# Side-chain swaps in an antibody Fv against a helix-turn-helix protein

This site on the helix-turn-helix type 11 domain-containing protein mixes exposed phenylalanines and a valine with acidic and amide side chains. A binder has to cover the greasy surface while compensating the polar groups for the water they lose.

Target sequence: MSKVNLEEQDNGRQNRILLDCFRKVLDERLTKKQKFIVEFLQVNRPDNITRLAKFLSQELDCSESCVWNNLNALKRCGLVVNGENRPVRLSDVCIVVFRGDSNG

Starting Fv: VH: QVQLVQSGAEVKKPGASVKVSCKAFGYTFTKYNIHWVRQAPGQGLEWVGWISIKSGDPNYAQKFQGRVTMTRDTSISTAYMELSRLRSDDTAVYYCARHMPPYGALDIWGQGTMVTVSS VL: DIQMTQSPSSVSASVGDRVTIACRASESISKFLNWYQQRPGKAPQLLIYAASKLQSGVPSRFSGSGSGTDFTLTINSLQPEDFATYYCQQFSFGLATFGGGTKLEIK

The two are predicted to dock like this:
Amino acid sequence: MSKVNLEEQDNGRQNRILLDCFRKVLDERLTKKQKFIVEFLQVNRPDNITRLAKFLSQELDCSESCVWNNLNALKRCGLVVNGENRPVRLSDVCIVVFRGDSNG
Amino acid sequence: QVQLVQSGAEVKKPGASVKVSCKAFGYTFTKYNIHWVRQAPGQGLEWVGWISIKSGDPNYAQKFQGRVTMTRDTSISTAYMELSRLRSDDTAVYYCARHMPPYGALDIWGQGTMVTVSS
Amino acid sequence: DIQMTQSPSSVSASVGDRVTIACRASESISKFLNWYQQRPGKAPQLLIYAASKLQSGVPSRFSGSGSGTDFTLTINSLQPEDFATYYCQQFSFGLATFGGGTKLEIK
Repeated sequence: MSKVNLEEQDNGRQNRILLDCFRKVLDERLTKKQKFIVEFLQVNRPDNITRLAKFLSQELDCSESCVWNNLNALKRCGLVVNGENRPVRLSDVCIVVFRGDSNG
Repeated sequence: QVQLVQSGAEVKKPGASVKVSCKAFGYTFTKYNIHWVRQAPGQGLEWVGWISIKSGDPNYAQKFQGRVTMTRDTSISTAYMELSRLRSDDTAVYYCARHMPPYGALDIWGQGTMVTVSS
Repeated sequence: DIQMTQSPSSVSASVGDRVTIACRASESISKFLNWYQQRPGKAPQLLIYAASKLQSGVPSRFSGSGSGTDFTLTINSLQPEDFATYYCQQFSFGLATFGGGTKLEIK
């Protein structure tokens, strides 16, 4: 077994440990509404922000301004992004952190 | 006490239309959306669509686009599904079901309405 | 357009047996999977939502697991009332899809 192979295994294990830790912190700190929004965006790619806001307002049983407050909180912590003229989506970091349960 | 009660069985000829009603009891009707699901004899469940009770906006499965209309009357807590240009393969039990947020589960189901399409 | 594949399509078992039913999504659906029981001549009833959470009034012998694309419903120690058809269902952004169903029959 080469020294390079051992270093690659150690780096892979350290990255997995770090992602697991980050996921646990997020599970503790995110509200139920914020967790739902993250889970929803893992499986959905909304193309209409007005329709998304109405849908989330109904699913979370809160006002549309409540939905926007939660989306903005997720944007401030780097879990949700949107670009100019692009729909709301999860950041790449958020996708990696939460998609770990589906694939290992 | 929470329940959905559907209109009675219907027998129709091909080419006709049918309108099934679904009346809600025991909860605030405008807080929950309604799905429609059908089941042909001996077959599995087939999703037809859902309607936002608050806004009245429907979403239909592609198979039913152009033939189905979903509406509601919030004053009598009643949802409706109308299916037009009926064919013999539309013979099924039609269920309404309440959308339980979050995760899209259907937590309360009506008793079903048998619609028979025969010549 | 997410397809849901259930297996097996039917299974024979005896009272007291343990049964596992599988459901696979064509794309990841996270935990957005729900399970229903339908007895002959009756409307379906919600058993499990969010992949693993038991609906109120559902016996603890029912359990669900999975995330992403592969999900299972497990029934421990089958009872006579458990012989029914079981359906999985996903819901994504205004569209729902049911699996083809699994009929659980008495051996």

All structures and binding effects here are computed, and none of these binders has been made or assayed. HC and LC mark the binder's heavy and light chains, and numbering is sequential along each chain, with no antibody scheme applied.

## 1. HC P101N

Predicted binding is weaker with HC P101N. In the starting Fv, this CDR-H3 proline rests against target E59. The asparagine variant cannot be placed reliably, so its contacts are unknown, though losing the rigid ring may loosen the loop. The start remains the running best.

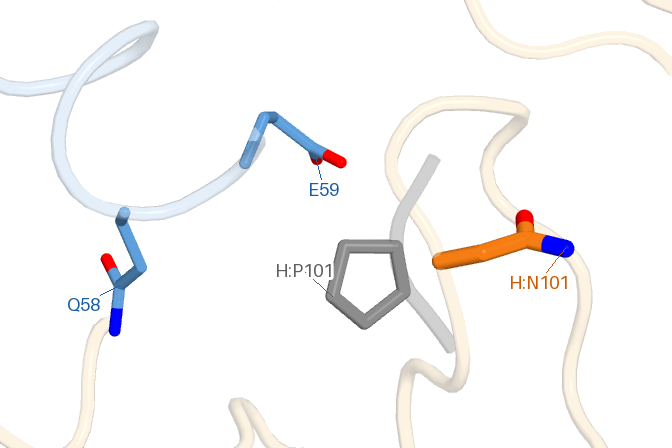
HC P101N laid onto the earlier design's pose, with the old side chain gray, the new one orange, and target Q58 and E59 blue. Each close-up shows one of several predicted models, with close polar atoms joined by dashes; the text goes by what most predictions agree on, which may be fewer bonds.

## 2. LC I29L

The swap LC I29L is expected to reduce affinity and is dropped. The CDR-L1 isoleucine only grazes target V43, and leucine yields no dependable complex. So slight a contact does not explain the loss.

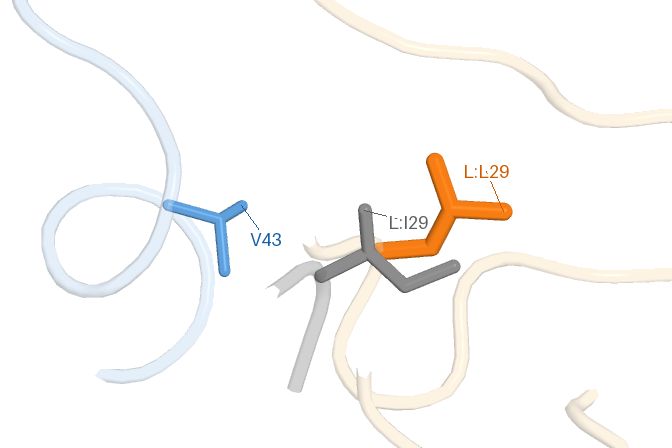
LC I29L beside target V43.

## 3. LC K31R

With LC K31R, predicted affinity rises sharply. The CDR-L1 lysine hardly reaches target E39, whereas arginine forms a salt bridge with it, probably helped by its longer reach and broad guanidinium group.

CDR-L3 adjusts too. LC S92 gains a hydrogen bond to target N44, while LC F93 stops packing there and gains a backbone hydrogen bond to target R51. This variant becomes the running best.

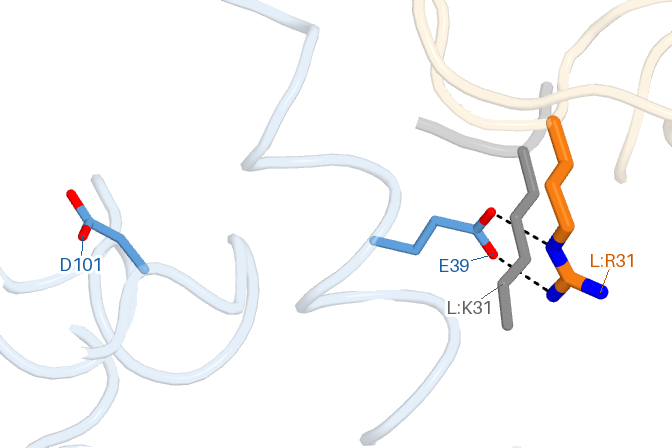
LC K31R with target E39 and D101.

## 4. LC S30Y

LC S30Y makes predicted binding much weaker. In the running best, this CDR-L1 serine hydrogen-bonds to target E39 and lies against both E39 and V43. Tyrosine leaves the binding geometry uncertain, perhaps because its ring cannot fit so close to the helix. Serine stays.

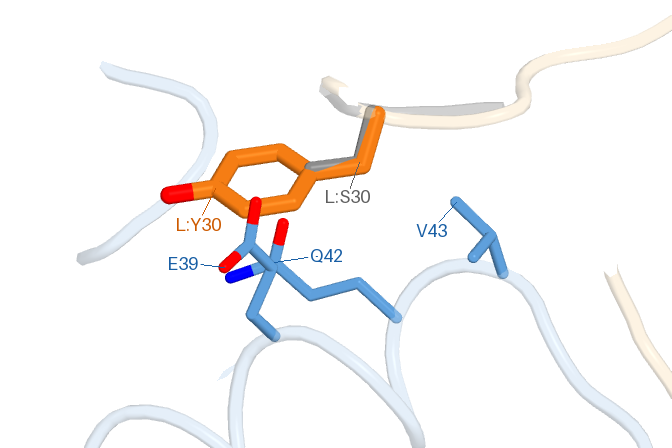
LC S30Y superimposed on the earlier design's pose, with target E39, Q42 and V43.

## 5. LC F93Q

Predicted binding is stronger after LC F93Q. The CDR-L3 phenylalanine contacts target F40, P46, R51, L52 and F55, with a backbone hydrogen bond to R51. Glutamine instead settles against target N44, bonds to it through its own backbone, and hydrogen-bonds to the backbone of target R45.

Polar pairing with this target loop seems to outweigh the aromatic packing, even though LC S30 loses contact with target V43 and LC S92 loses its bond to target N44. The swap joins LC K31R in the running best.

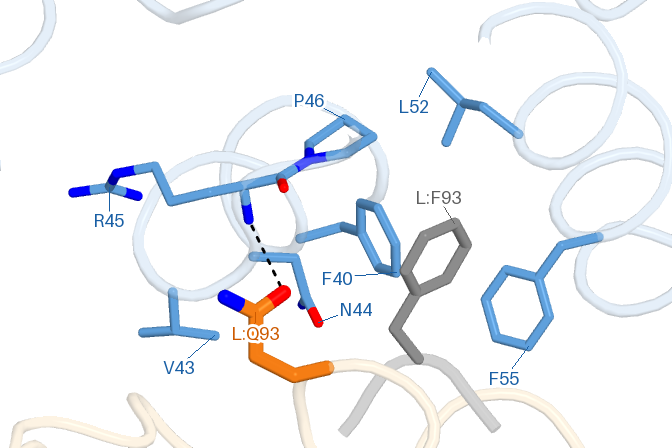
LC F93Q among target F40, V43, N44, R45, P46, L52 and F55.

## 6. HC P101K

Predicted affinity falls steeply with HC P101K. Proline sits against target E59, but lysine scarcely meets it despite the complementary charge. LC S30 also loses its packing against target E39, and LC Q93 its bond to the target R45 backbone, suggesting a shift across the interface. Proline is retained.

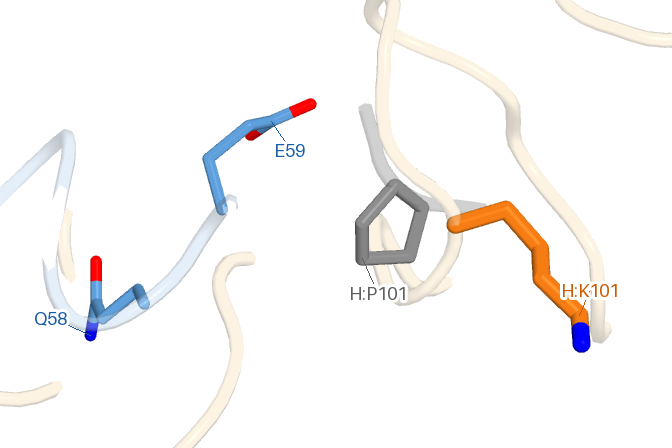
HC P101K near target Q58 and E59.

## 7. LC S92L

LC S92L is expected to reduce affinity greatly and is set aside. This CDR-L3 serine only brushes target V43 and N44, and the leucine variant has no trustworthy bound model. Leucine may be too long for the available space.

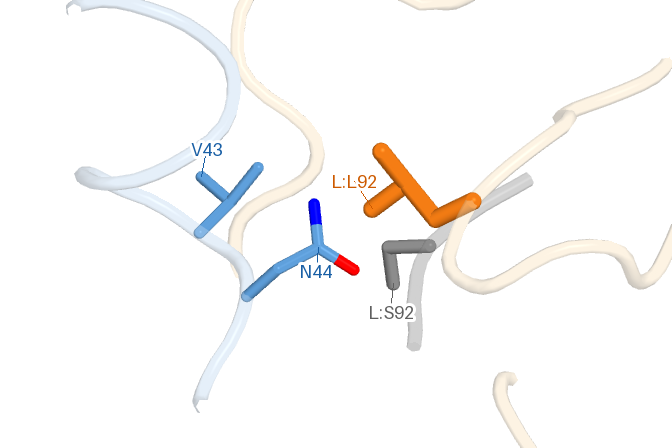
LC S92L beside target V43 and N44.

## 8. HC H99Y

With HC H99Y, predicted binding is far weaker. The CDR-H3 histidine both touches and hydrogen-bonds to target E59. Tyrosine gives no reliable pose, and its longer ring may put the hydrogen-bond donor in an unsuitable place. Histidine stays.

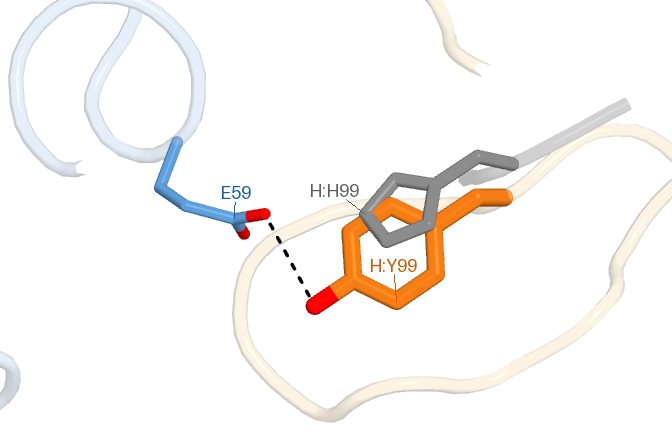
HC H99Y with target E59.

## 9. LC F32W

Predicted affinity falls a long way after LC F32W. The CDR-L1 phenylalanine nestles among target F36, E39, F40 and V43, a largely hydrophobic helix face. The tryptophan complex is too uncertain to read, but a plausible cause is that the larger indole overfills a close fit. The running best is unchanged.

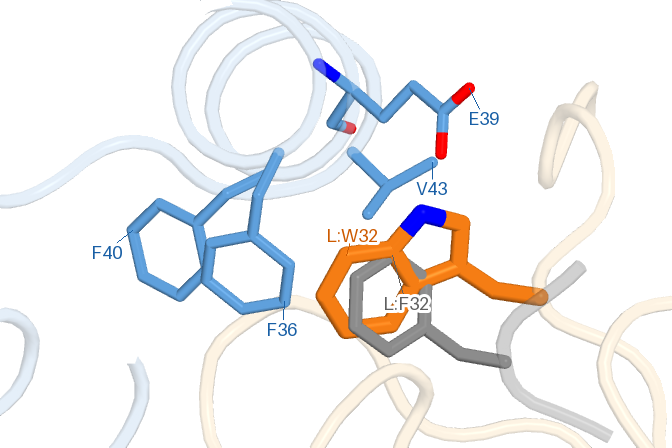
LC F32W among target F36, E39, F40 and V43.

## 10. HC H99R

HC H99R gives much weaker predicted binding and is not kept. Arginine replaces histidine's hydrogen bond and packing at target E59 with a salt bridge. Meanwhile, LC S30 no longer packs against target E39, and LC Q93 loses its bond to the target R45 backbone. In this background, the new charge pair appears to come at the expense of the light chain's fit.

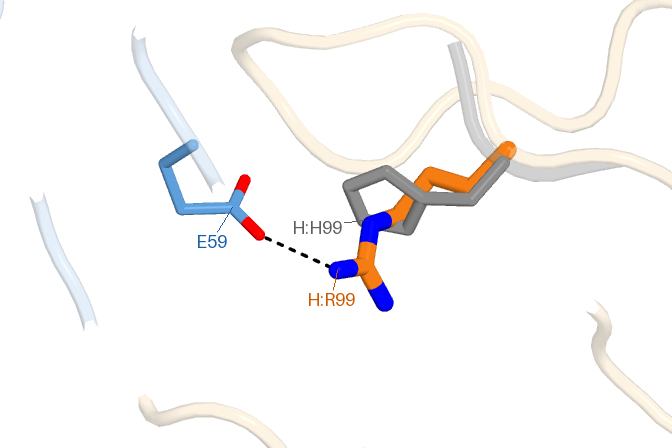
HC H99R and target E59, with the old binder laid onto the new pose.

## 11. LC S92T

LC S92T is expected to enhance affinity. Where serine only skims target V43 and N44, threonine packs against V43, and LC S30 regains its own contact with that valine. One added methyl group seems to fill a gap too small for leucine. The swap is carried forward with LC K31R/F93Q.

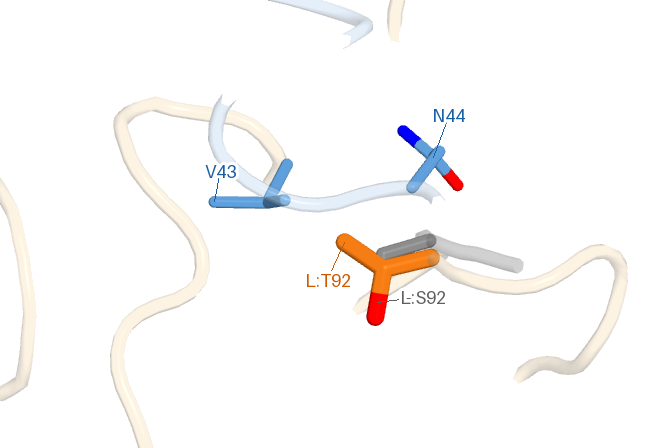
LC S92T beside target V43 and N44.

## 12. LC Q93Y

After LC Q93Y, predicted affinity falls sharply. Tyrosine keeps the packing and backbone hydrogen bond at target N44 but lacks glutamine's bond to the R45 backbone. LC S30 and T92 both come away from target V43. Together with step 5, this suggests that a flexible amide suits the spot better than an aromatic ring. Glutamine stays.

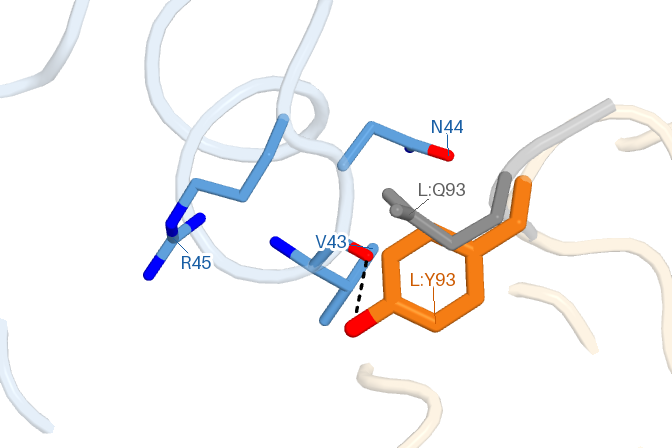
LC Q93Y with target V43, N44 and R45.

## 13. LC S30V

Predicted binding is weaker with LC S30V. Valine touches target E39, Q42 and V43 but cannot replace serine's hydrogen bond to E39. LC Q93 also loses its packing against target N44 and its bond to the R45 backbone. The small hydroxyl appears to be worth more than added hydrophobic surface, and serine is retained.

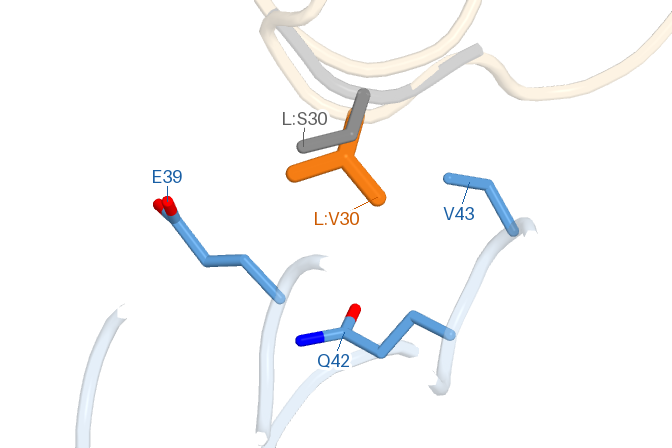
LC S30V near target E39, Q42 and V43.

## 14. HC N59T

HC N59T leaves predicted affinity essentially unchanged. Neither asparagine nor threonine makes a lasting target contact from this CDR-H2 position, which fits the neutral result. The running best keeps asparagine.

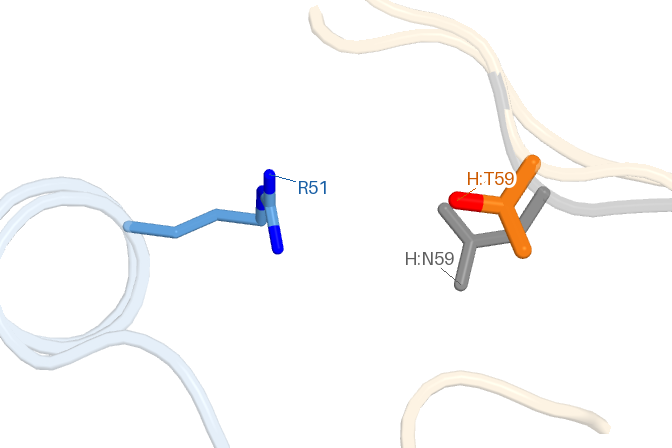
HC N59T with target R51.

## 15. HC H99R

Repeated with LC T92 in place, HC H99R leaves predicted binding about level. Arginine again trades histidine's hydrogen bond and packing for a salt bridge to target E59, but this time the light-chain contacts survive. LC S92T is the only sequence difference from step 10 and may steady that side of the interface. With no clear gain, histidine stays.

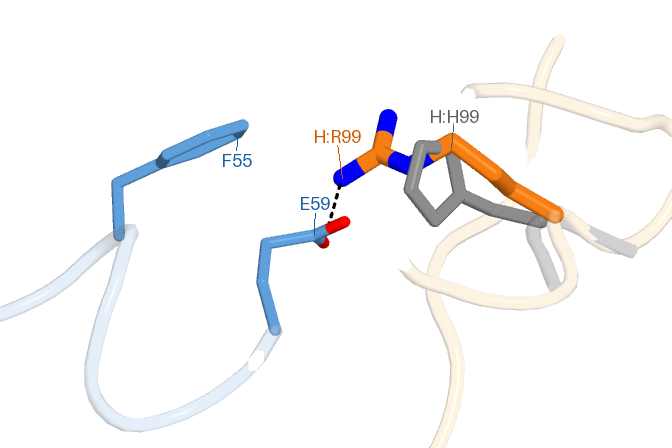
HC H99R near target F55 and E59.

## 16. LC F91L

LC F91L is expected to reduce affinity. The CDR-L3 phenylalanine leans on target F55, whereas leucine holds no persistent contact. Hydrophobicity alone seems insufficient without the ring's reach and flat face, and the swap is dropped.

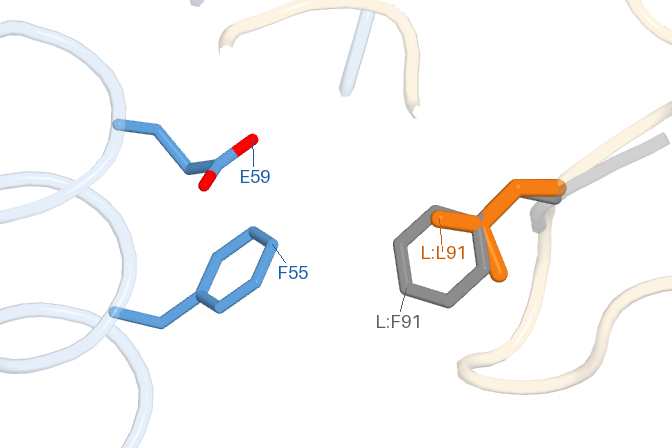
LC F91L with target F55 and E59.

## 17. HC P101R

Predicted affinity falls with HC P101R. Arginine preserves proline's packing against target E59, adds packing and a salt bridge at target D61, and hydrogen-bonds to the target Q58 backbone. LC Q93 also gains a bond to the target V43 backbone. These gains do not explain the outcome. Since asparagine and lysine also fare poorly, proline's restraint of the loop may be what counts, and it stays.

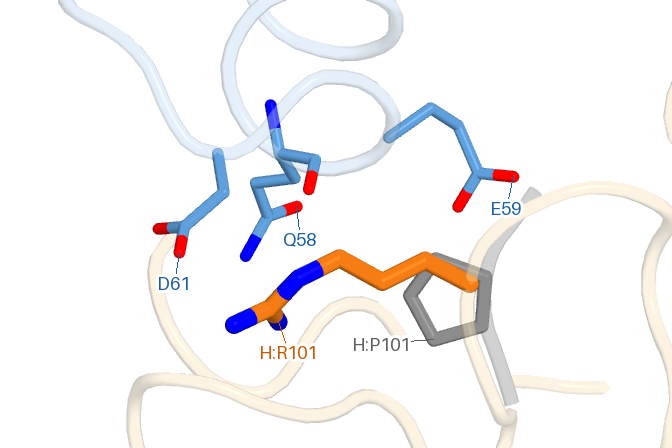
HC P101R among target Q58, E59 and D61.

## The overall best design

The best design carries LC K31R/S92T/F93Q, and its predicted binding is much stronger than that of the start, with a confidently modelled interface.

Final Fv: VH: QVQLVQSGAEVKKPGASVKVSCKAFGYTFTKYNIHWVRQAPGQGLEWVGWISIKSGDPNYAQKFQGRVTMTRDTSISTAYMELSRLRSDDTAVYYCARHMPPYGALDIWGQGTMVTVSS VL: DIQMTQSPSSVSASVGDRVTIACRASESISRFLNWYQQRPGKAPQLLIYAASKLQSGVPSRFSGSGSGTDFTLTINSLQPEDFATYYCQQFTQGLATFGGGTKLEIK

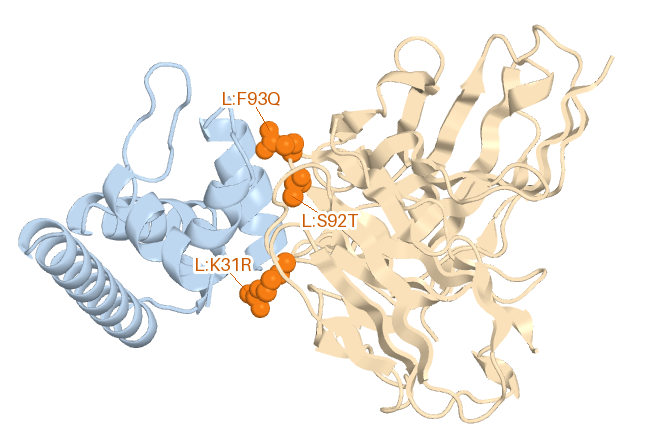
The whole final complex, with the target pale blue, the binder pale orange, and the side chains of LC K31R/S92T/F93Q as orange spheres.

## What this target wants from a binder

Along the target helix bearing F36, E39, F40 and V43, the predictions favor close packing with polar partners for the glutamate. LC F32, HC P102 and HC Y103 cover this face, while LC R31 makes a salt bridge to target E39, and LC S30 and HC Y103 hydrogen-bond to it. They also favor a compact threonine at LC 92 against target V43, and glutamine at LC 93 for the target's N44–R45 loop.

Around target F55, the modelled interface uses the aromatic rings of LC F91 and HC W50. HC H99 and P101 meet target E59. HC N33 and the backbones of HC T30 and K31 hydrogen-bond to target Q58, and HC K31 pairs with target D61, although no swap probes these CDR-H1 contacts.

The predictions disfavor extra bulk at LC 30 and 32, leucine at LC 29, 91 or 92, and aromatic rings at LC 93. They also disfavor tyrosine at HC 99, where arginine is at best neutral, and replacing the proline at HC 101. Adding positive charge near an acidic residue is not enough: a new salt bridge appears to help only when the surrounding fit is preserved.